The surface this nanobody covers on bacteriophage lambda head decoration protein D (a sequence from Comamonadaceae, possibly a single domain) combines hydrophobic strand residues, glycine- and alanine-rich loops, and a few charged side chains. Every structure and outcome here is computed, and none is measured.

Target sequence: MSTWRIGPEVAFAQLEATIARADAGSGRARVRLHTTARPTTIAGAAGGTPQAEIVLAKPCASIVNGALVWHAEDAGGALVMVAGVPRWGVWIGASGIVVSEGSVTDADHVGDFRVVGGTTPEGDDSPLLLAGGLVVLAASALT

Starting nanobody: DVQLQASGGGSVQAGGSLRLSCVASQNISDFIFMGWYRQVPGSQRERVALIAGRNKNYAGSVEGRFTISRDNAKNSIYLQMNNLKPEDSAVYYCRAEFARPYWGQGTQVTVSS

Backbone model:
Amino acid sequence: MSTWRIGPEVAFAQLEATIARADAGSGRARVRLHTTARPTTIAGAAGGTPQAEIVLAKPCASIVNGALVWHAEDAGGALVMVAGVPRWGVWIGASGIVVSEGSVTDADHVGDFRVVGGTTPEGDDSPLLLAGGLVVLAASALT
Amino acid sequence: DVQLQASGGGSVQAGGSLRLSCVASQNISDFIFMGWYRQVPGSQRERVALIAGRNKNYAGSVEGRFTISRDNAKNSIYLQMNNLKPEDSAVYYCRAEFARPYWGQGTQVTVSS
């Protein structure tokens, strides 16, 4: 297991490069939300039917005051296709590569992906999203 | 820096109505979402209603009674509160978020039996 720690200027530059790589290709980057169990490998994160797909513009995100601000192609929200509480999300690049996967919470908690679109059940950190509803991706904290 | 000014609180009897307003110092289309939270002394601030894109979301305890709305021309969001109950008494805060949350000063709502 690596014990390297990255200095803040280098971490920032790596995020800039990550965004550039995510945007490389003719398609659009996107964040997919899933209600299923979180995958055990990053390669497995590309599979499965997503609950929702937030298509991103180019650039797909910006870094603002240490936060990753997503640039959804439709600021009005993305369609929720499957009802349920999202458990994980995955950032897919324009070329179809998996950029990263992470946890999902509502905007009042600190998940890797933070979403607005439903009501969080008692005892949960992530909202119940309804099929036919809309979901919006809030900024992600960088750690 | 973003400034949010909340107003419209006051005292009302149960069953009454109030309308809260929140005016932002910049174009509200710049925010990912805006909304209303409330806090009773000694408790955590709780979400009441959010507006994000075309989506409006409400706490279960207020659904059907409260309506959030947005007027981009006035850089404002509103909370129409109908059929108010004593448990709705709280300080109500406006929130806006782009890269981080911004909070307005609260406006007190007091609902008497």

Numbering runs sequentially along each chain and follows no antibody scheme. Each mutant is made from, and compared with, the best design so far, called the incumbent.

Binder N55, in CDR2, rests against target L134 and hydrogen-bonds to its backbone. Binder E97, in CDR3, forms a salt bridge with target R114. What verdict would you give N55T/E97Y?

Result: Unfavourable; predicted binding falls sharply, and the starting design stays. The mutant cannot be placed reliably on the target. Tyrosine gives up the charge that pairs with R114, and threonine may not reach the L134 backbone, so either could be responsible.

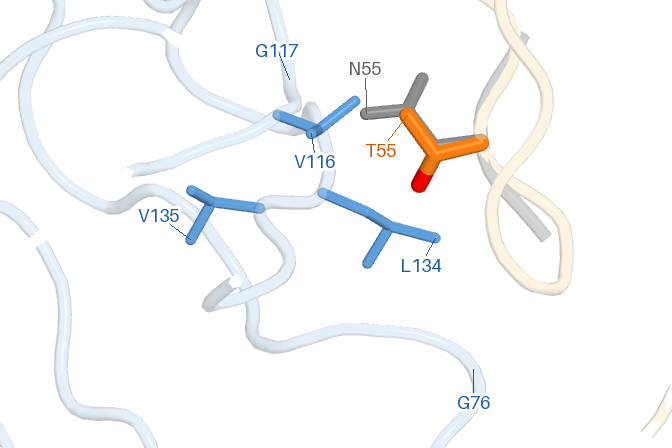
N55T overlaid on the earlier pose near target V116, G117 and L134, with the old side chain gray, the new one orange and target residues blue. Each close-up shows one of several predicted models, with close polar atoms joined by dashes; some don't hold up in repeat predictions, and the text doesn't count them.

In CDR2, binder A52 sits against target V116 and V136. Binder R54 forms a salt bridge with target D74, shares a backbone hydrogen bond with G76, and lies against G76 and L134. Would A52V/R54V be preferred over the incumbent?

Result: No, the incumbent is predicted to bind far better. No dependable complex emerges. Valine cannot pair with D74, and extra bulk at position 52 may crowd the target's valines.

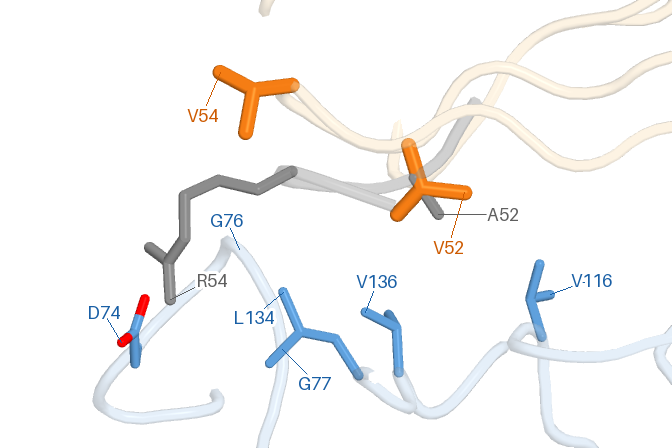
A52V/R54V beside target D74, G76, V116, L134 and V136.

Binder F33, in CDR1, contacts target A107, V116 and A138, while binder N55 bonds to the backbone of target L134. Would you expect F33L/N55L to help?

Result: No, it is predicted to hinder engagement. L33 keeps V116 and A138 but loses A107, and L55 trades its hydrogen bond for contact with target V116 and V136. The binder shifts: its Q26 bonds to target N65, its F31 meets H71, and its I32 moves from A138 to V69. Meanwhile binder R54 loses its backbone bond to G76, and binder F98 leaves V69. The new contacts apparently do not repay these losses.

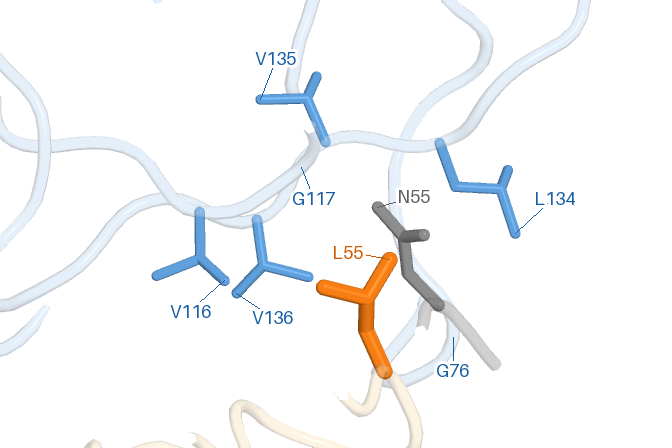
N55L beside target V116, L134 and V136.

Binder I32, in CDR1, leans on target A138, and binder N57, in CDR2, on target G117. Should I32S/N57T be considered a downgrade?

Result: No, it is a predicted upgrade and becomes the incumbent. S32 only grazes target V136 through A139. T57 covers both G117 and G118, and binder N55 gains a hydrogen bond to the G117 backbone. Threonine may fit this glycine loop more closely, or the small serine may let the binder settle; this mutant cannot separate their contributions.

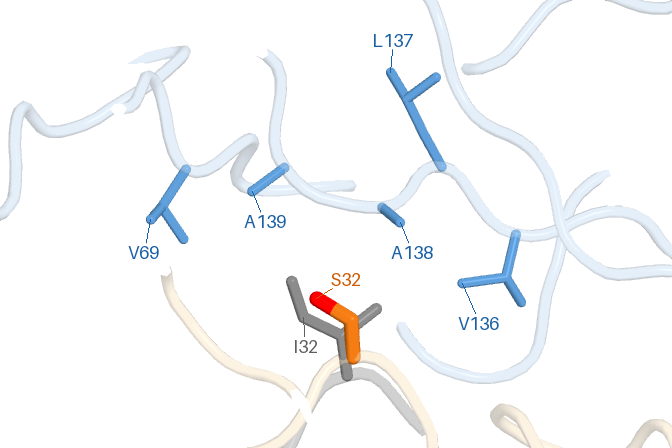
I32S beside target V69 and V136 through A139.

In CDR3, binder R95 forms a salt bridge with target D108 and bonds to the A107 backbone, although it lies near the like-charged target R114. Binder F98 covers target V64 and V69. What is your verdict on R95W/F98L?

Result: Unfavourable; computed binding drops steeply, with no trustworthy placement. Tryptophan removes the possible repulsion but also the charge that suits D108, and leucine probably covers the valines less fully than a phenyl ring.

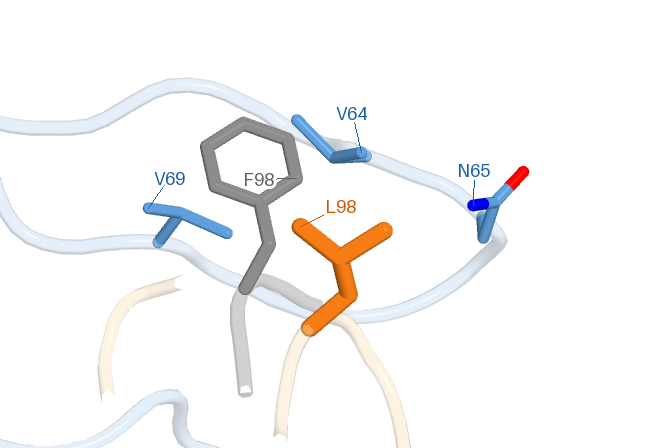
F98L beside target V64, N65 and V69.

In CDR2, binder G53 skims target A75, G76 and V136, and binder T57 lies over target G117 and G118. Would G53Y/T57N be preferred over the incumbent?

Result: No, the incumbent is expected to bind much better. Y53 presses on G76, and the restored N57 touches G117 and bonds to the G118 backbone. However, binder R54 loses both its salt bridge to D74 and its backbone bond to G76, and binder A52 comes off target V116. A large ring in place of glycine may pry CDR2 away, though the reversion at 57 could share the blame.

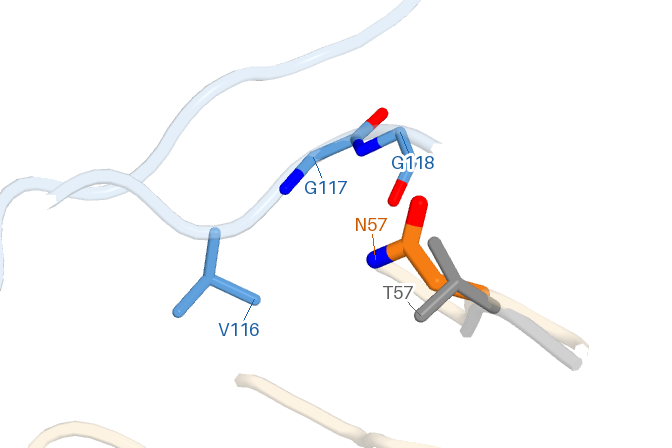
T57N beside target V116, G117 and G118.

Binder L50, in CDR2, touches target V116, and binder E97 pairs with target R114. Would you expect L50G/E97V to help the binder engage?

Result: No, modelled engagement suffers badly, and the mutant's position on the target is uncertain. Glycine likely leaves a gap beside V116, while valine, like tyrosine before it, offers R114 no countercharge.

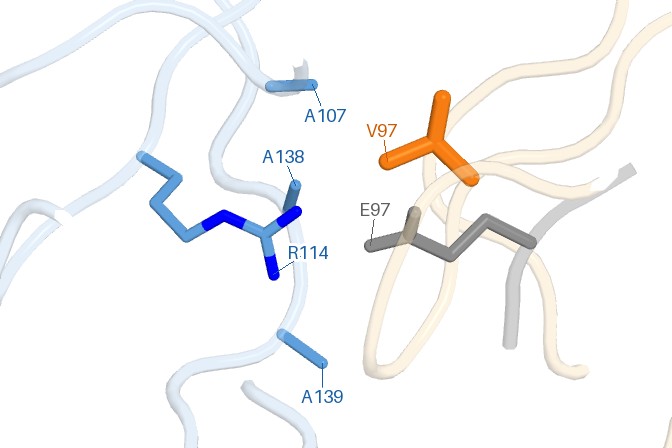
E97V beside target A107, R114 and A138.

Binder S32 brushes target V136 through A139, and binder A99, in CDR3, rests on target V64. Is S32L/A99S a downgrade from the incumbent?

Result: Yes, a large predicted downgrade, with no reliable complex to inspect. Leucine may be too bulky beside this stretch of the target, and serine puts a polar group near a valine. This pair alone cannot show which matters.

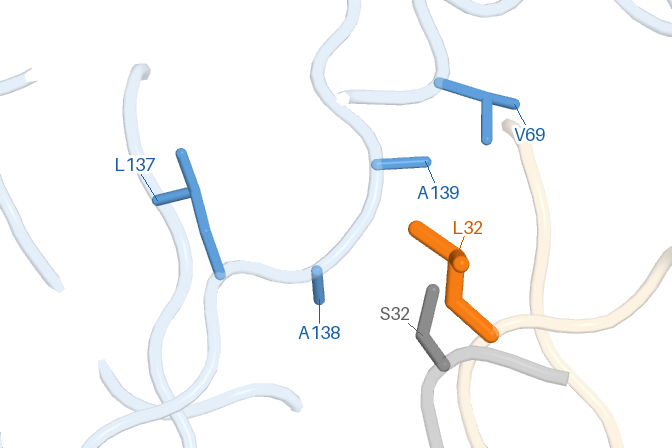
S32L beside target V69, L137, A138 and A139.

Binder T57 covers target G117 and G118, while binder R95 engages target D108 and the A107 backbone. What verdict would you give T57Q/R95Y?

Result: Unfavourable; predicted binding goes down a long way, and the mutant finds no convincing seat. An aromatic ring again replaces the arginine, making the missing salt bridge a plausible cause. A flexible glutamine might also fit the glycine loop less well.

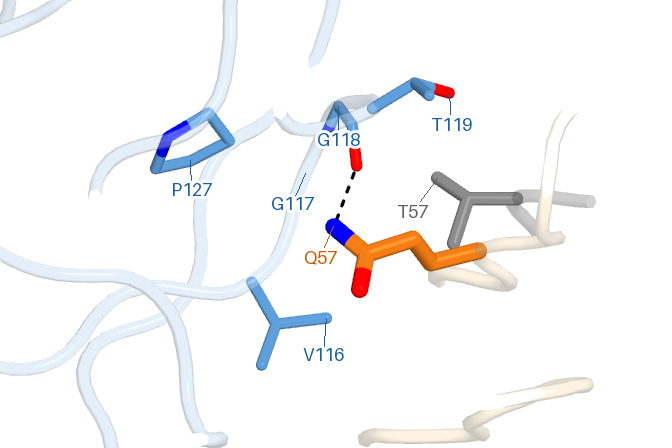
T57Q beside target V116 through T119.

With binder T57 on target G117 and G118, and binder A99 on target V64, would T57Y/A99S be preferred over the incumbent?

Result: Yes, it is predicted to bind better and takes over, carrying S32 with it. Y57 spans target V116, G117 and G118 and hydrogen-bonds to the L134 backbone. S99 keeps V64 and adds a hydrogen bond to target N65. Binder E97 now meets target A138 in place of binder F33, and binder N55 loses its bonds to G117 and L134. Glycines leave backbone exposed, which probably suits a flat ring, although either substitution could supply the gain. Since A99S is tolerated here, S32L looks the likelier cause of the earlier loss.

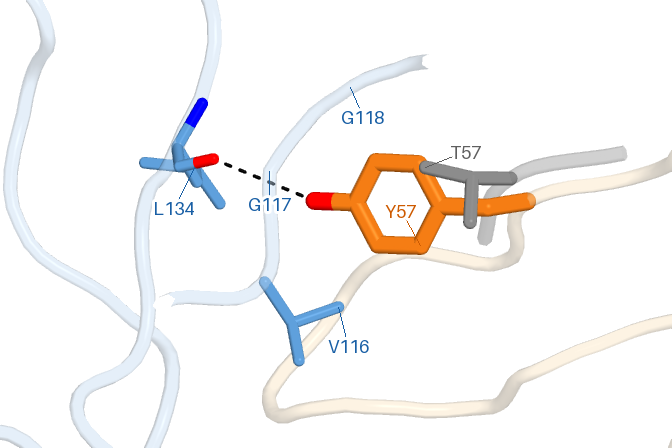
T57Y beside target V116, G117, G118 and L134.

Binder F33 now contacts target A107 and V116, and binder R54 still holds target D74, G76 and L134. Would you expect F33H/R54S to help?

Result: No, it is predicted to hinder engagement severely. The binding geometry is left undetermined. Histidine is a more polar ring for a hydrophobic patch, and serine has neither the reach nor the charge of arginine, so both may contribute.

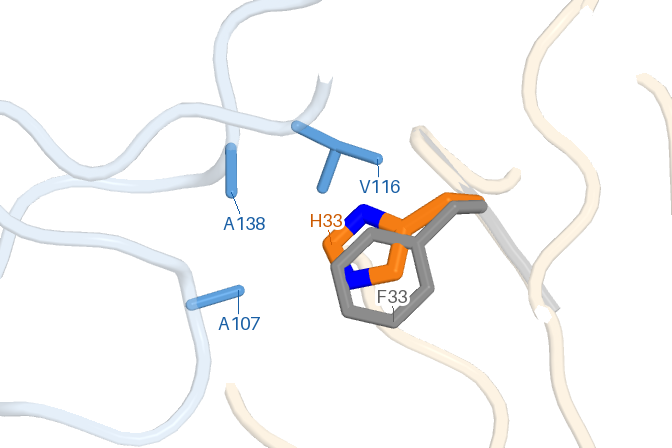
F33H overlaid on the earlier pose near target A107, V116 and A138.

Binder G53 lies lightly against target A75, G76 and V136, next to the salt bridge between binder R54 and target D74. Should G53E/R54H count as a downgrade?

Result: Yes, the computed loss is large, and no credible arrangement appears. Glutamate brings bulk and negative charge toward the loop carrying D74, while a mostly neutral histidine is probably a poor stand-in for arginine.

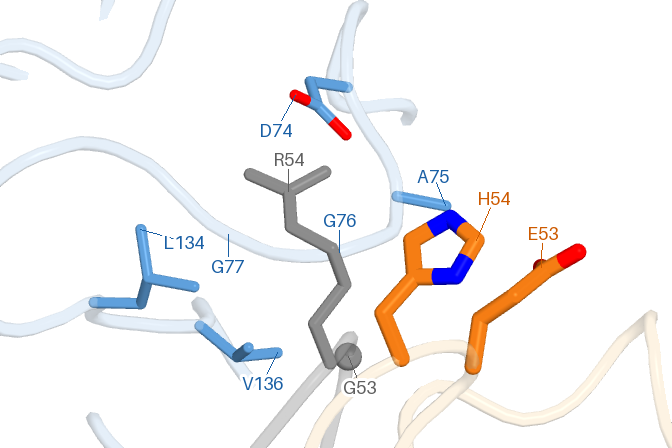
G53E/R54H beside target D74 through G77, L134 and V136.

Binder S32 makes only glancing contact with target V136, L137 and A138. Binder Y58, in CDR2, began with a backbone hydrogen bond to target T119 but has no consistent contact in the incumbent. What is your verdict on S32Q/Y58I?

Result: Unfavourable; predicted binding goes down. Q32 rests on A138, as the starting isoleucine did, and I58 likewise finds no regular partner on the target. These contacts do not explain the decline.

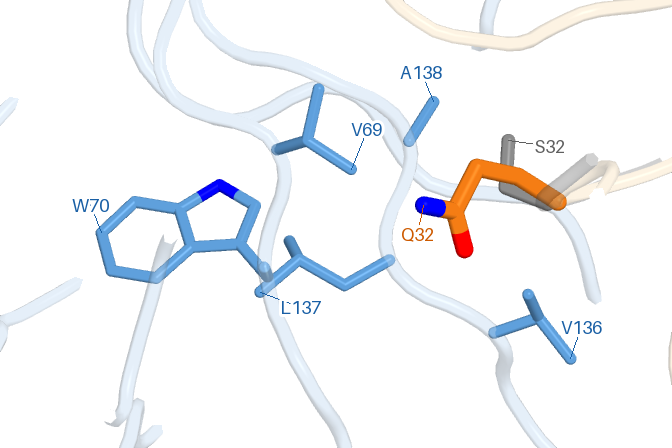
S32Q beside target V69, V136, L137 and A138.

At the same binder positions, with S32 grazing target V136 through A138 and Y58 lacking a stable contact, would S32T/Y58M be preferred over the incumbent?

Result: No, the incumbent is modelled to bind far better. The complex is too uncertain to show contacts. Threonine's extra methyl may be unwelcome, or Y58 may support the nanobody's own structure, but both ideas are tentative.

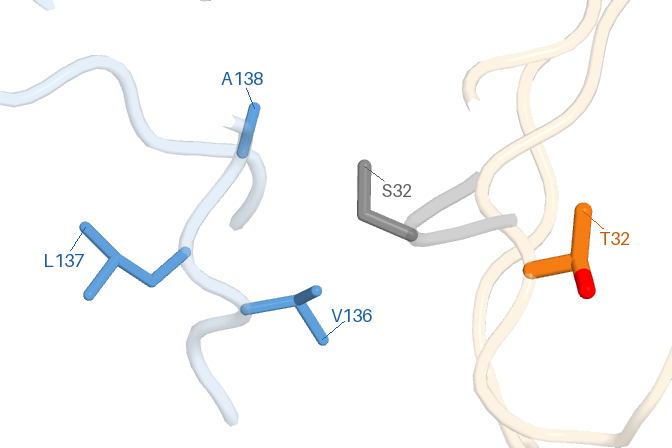
S32T overlaid on the earlier pose near target V136, L137 and A138.

Binder F33 sits on target A107 and V116, and binder S99 touches target V64 while bonding to N65. Would you expect F33M/S99I to help?

Result: No, predicted engagement is much poorer, with no well-defined docking. Methionine stays hydrophobic but lacks the rigid ring. Isoleucine cannot make serine's side-chain hydrogen bond and may crowd V64.

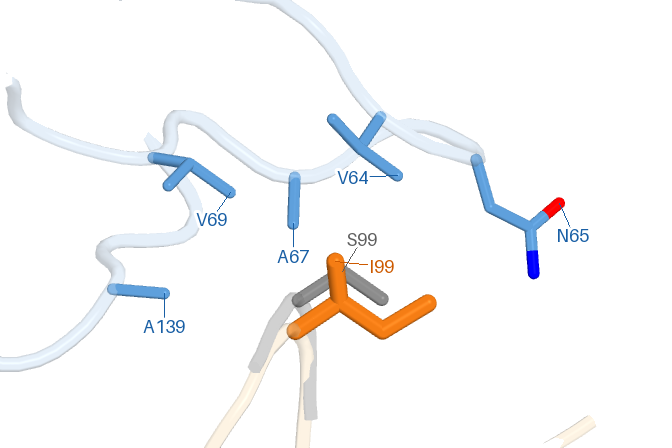
S99I beside target V64, N65, A67 and V69.

Binder A52 nestles against target V116 and V136, and binder G53 just reaches target A75, G76 and V136. Is A52S/G53N a downgrade?

Result: Yes, a steep one in the prediction, and the binder's placement is unresolved. Serine would put a hydroxyl against two valines, and asparagine may take away room or backbone freedom that the loop needs.

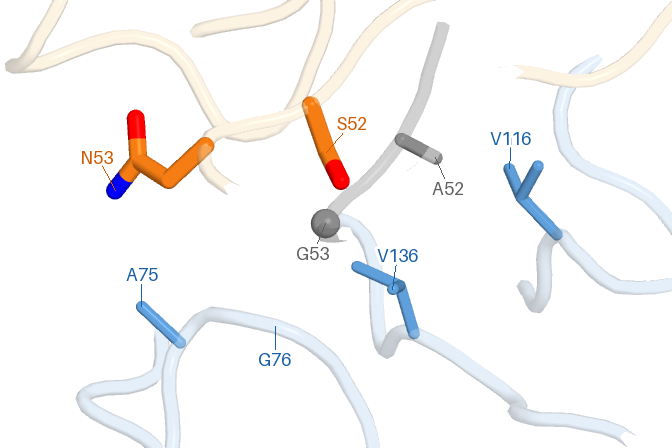
A52S/G53N beside target A75, G76, V116 and V136.

The best design overall carries I32S/N57Y/A99S relative to the start. It is predicted to bind far better than the starting nanobody, and its interface is modelled with confidence.

Final nanobody: DVQLQASGGGSVQAGGSLRLSCVASQNISDFSFMGWYRQVPGSQRERVALIAGRNKYYAGSVEGRFTISRDNAKNSIYLQMNNLKPEDSAVYYCRAEFSRPYWGQGTQVTVSS

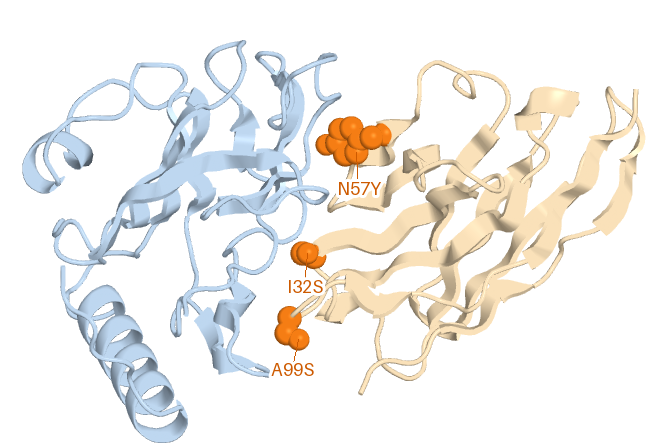
The whole final complex, with the target pale blue, the binder pale orange, and the side chains changed by I32S/N57Y/A99S as orange spheres.

The predictions favour a binder that answers three target charges: binder R54 with D74, R95 with D108, and E97 with R114. Binder Y37, in the framework, adds a hydrogen bond to D108. Every mutant that replaces one of those three charged binder residues fares far worse, although each also carries a second substitution.

They also favour hydrophobic cover for the target's valines, with binder F33, L50 and A52 around V116, A52 on V136, and F98 over V64 and V69. The preferred design combines a tyrosine at binder position 57, lying across the glycine loop and reaching the L134 backbone, with a small polar serine at 99, which joins binder Y102 in bonding to target N65.

Finally, the predictions favour keeping binder positions 32, 52 and 53 small, as serine, alanine and glycine. With the caution that all substitutions come in pairs, they argue against adding bulk there, giving up the salt bridges, or replacing binder F33, Y58 and F98.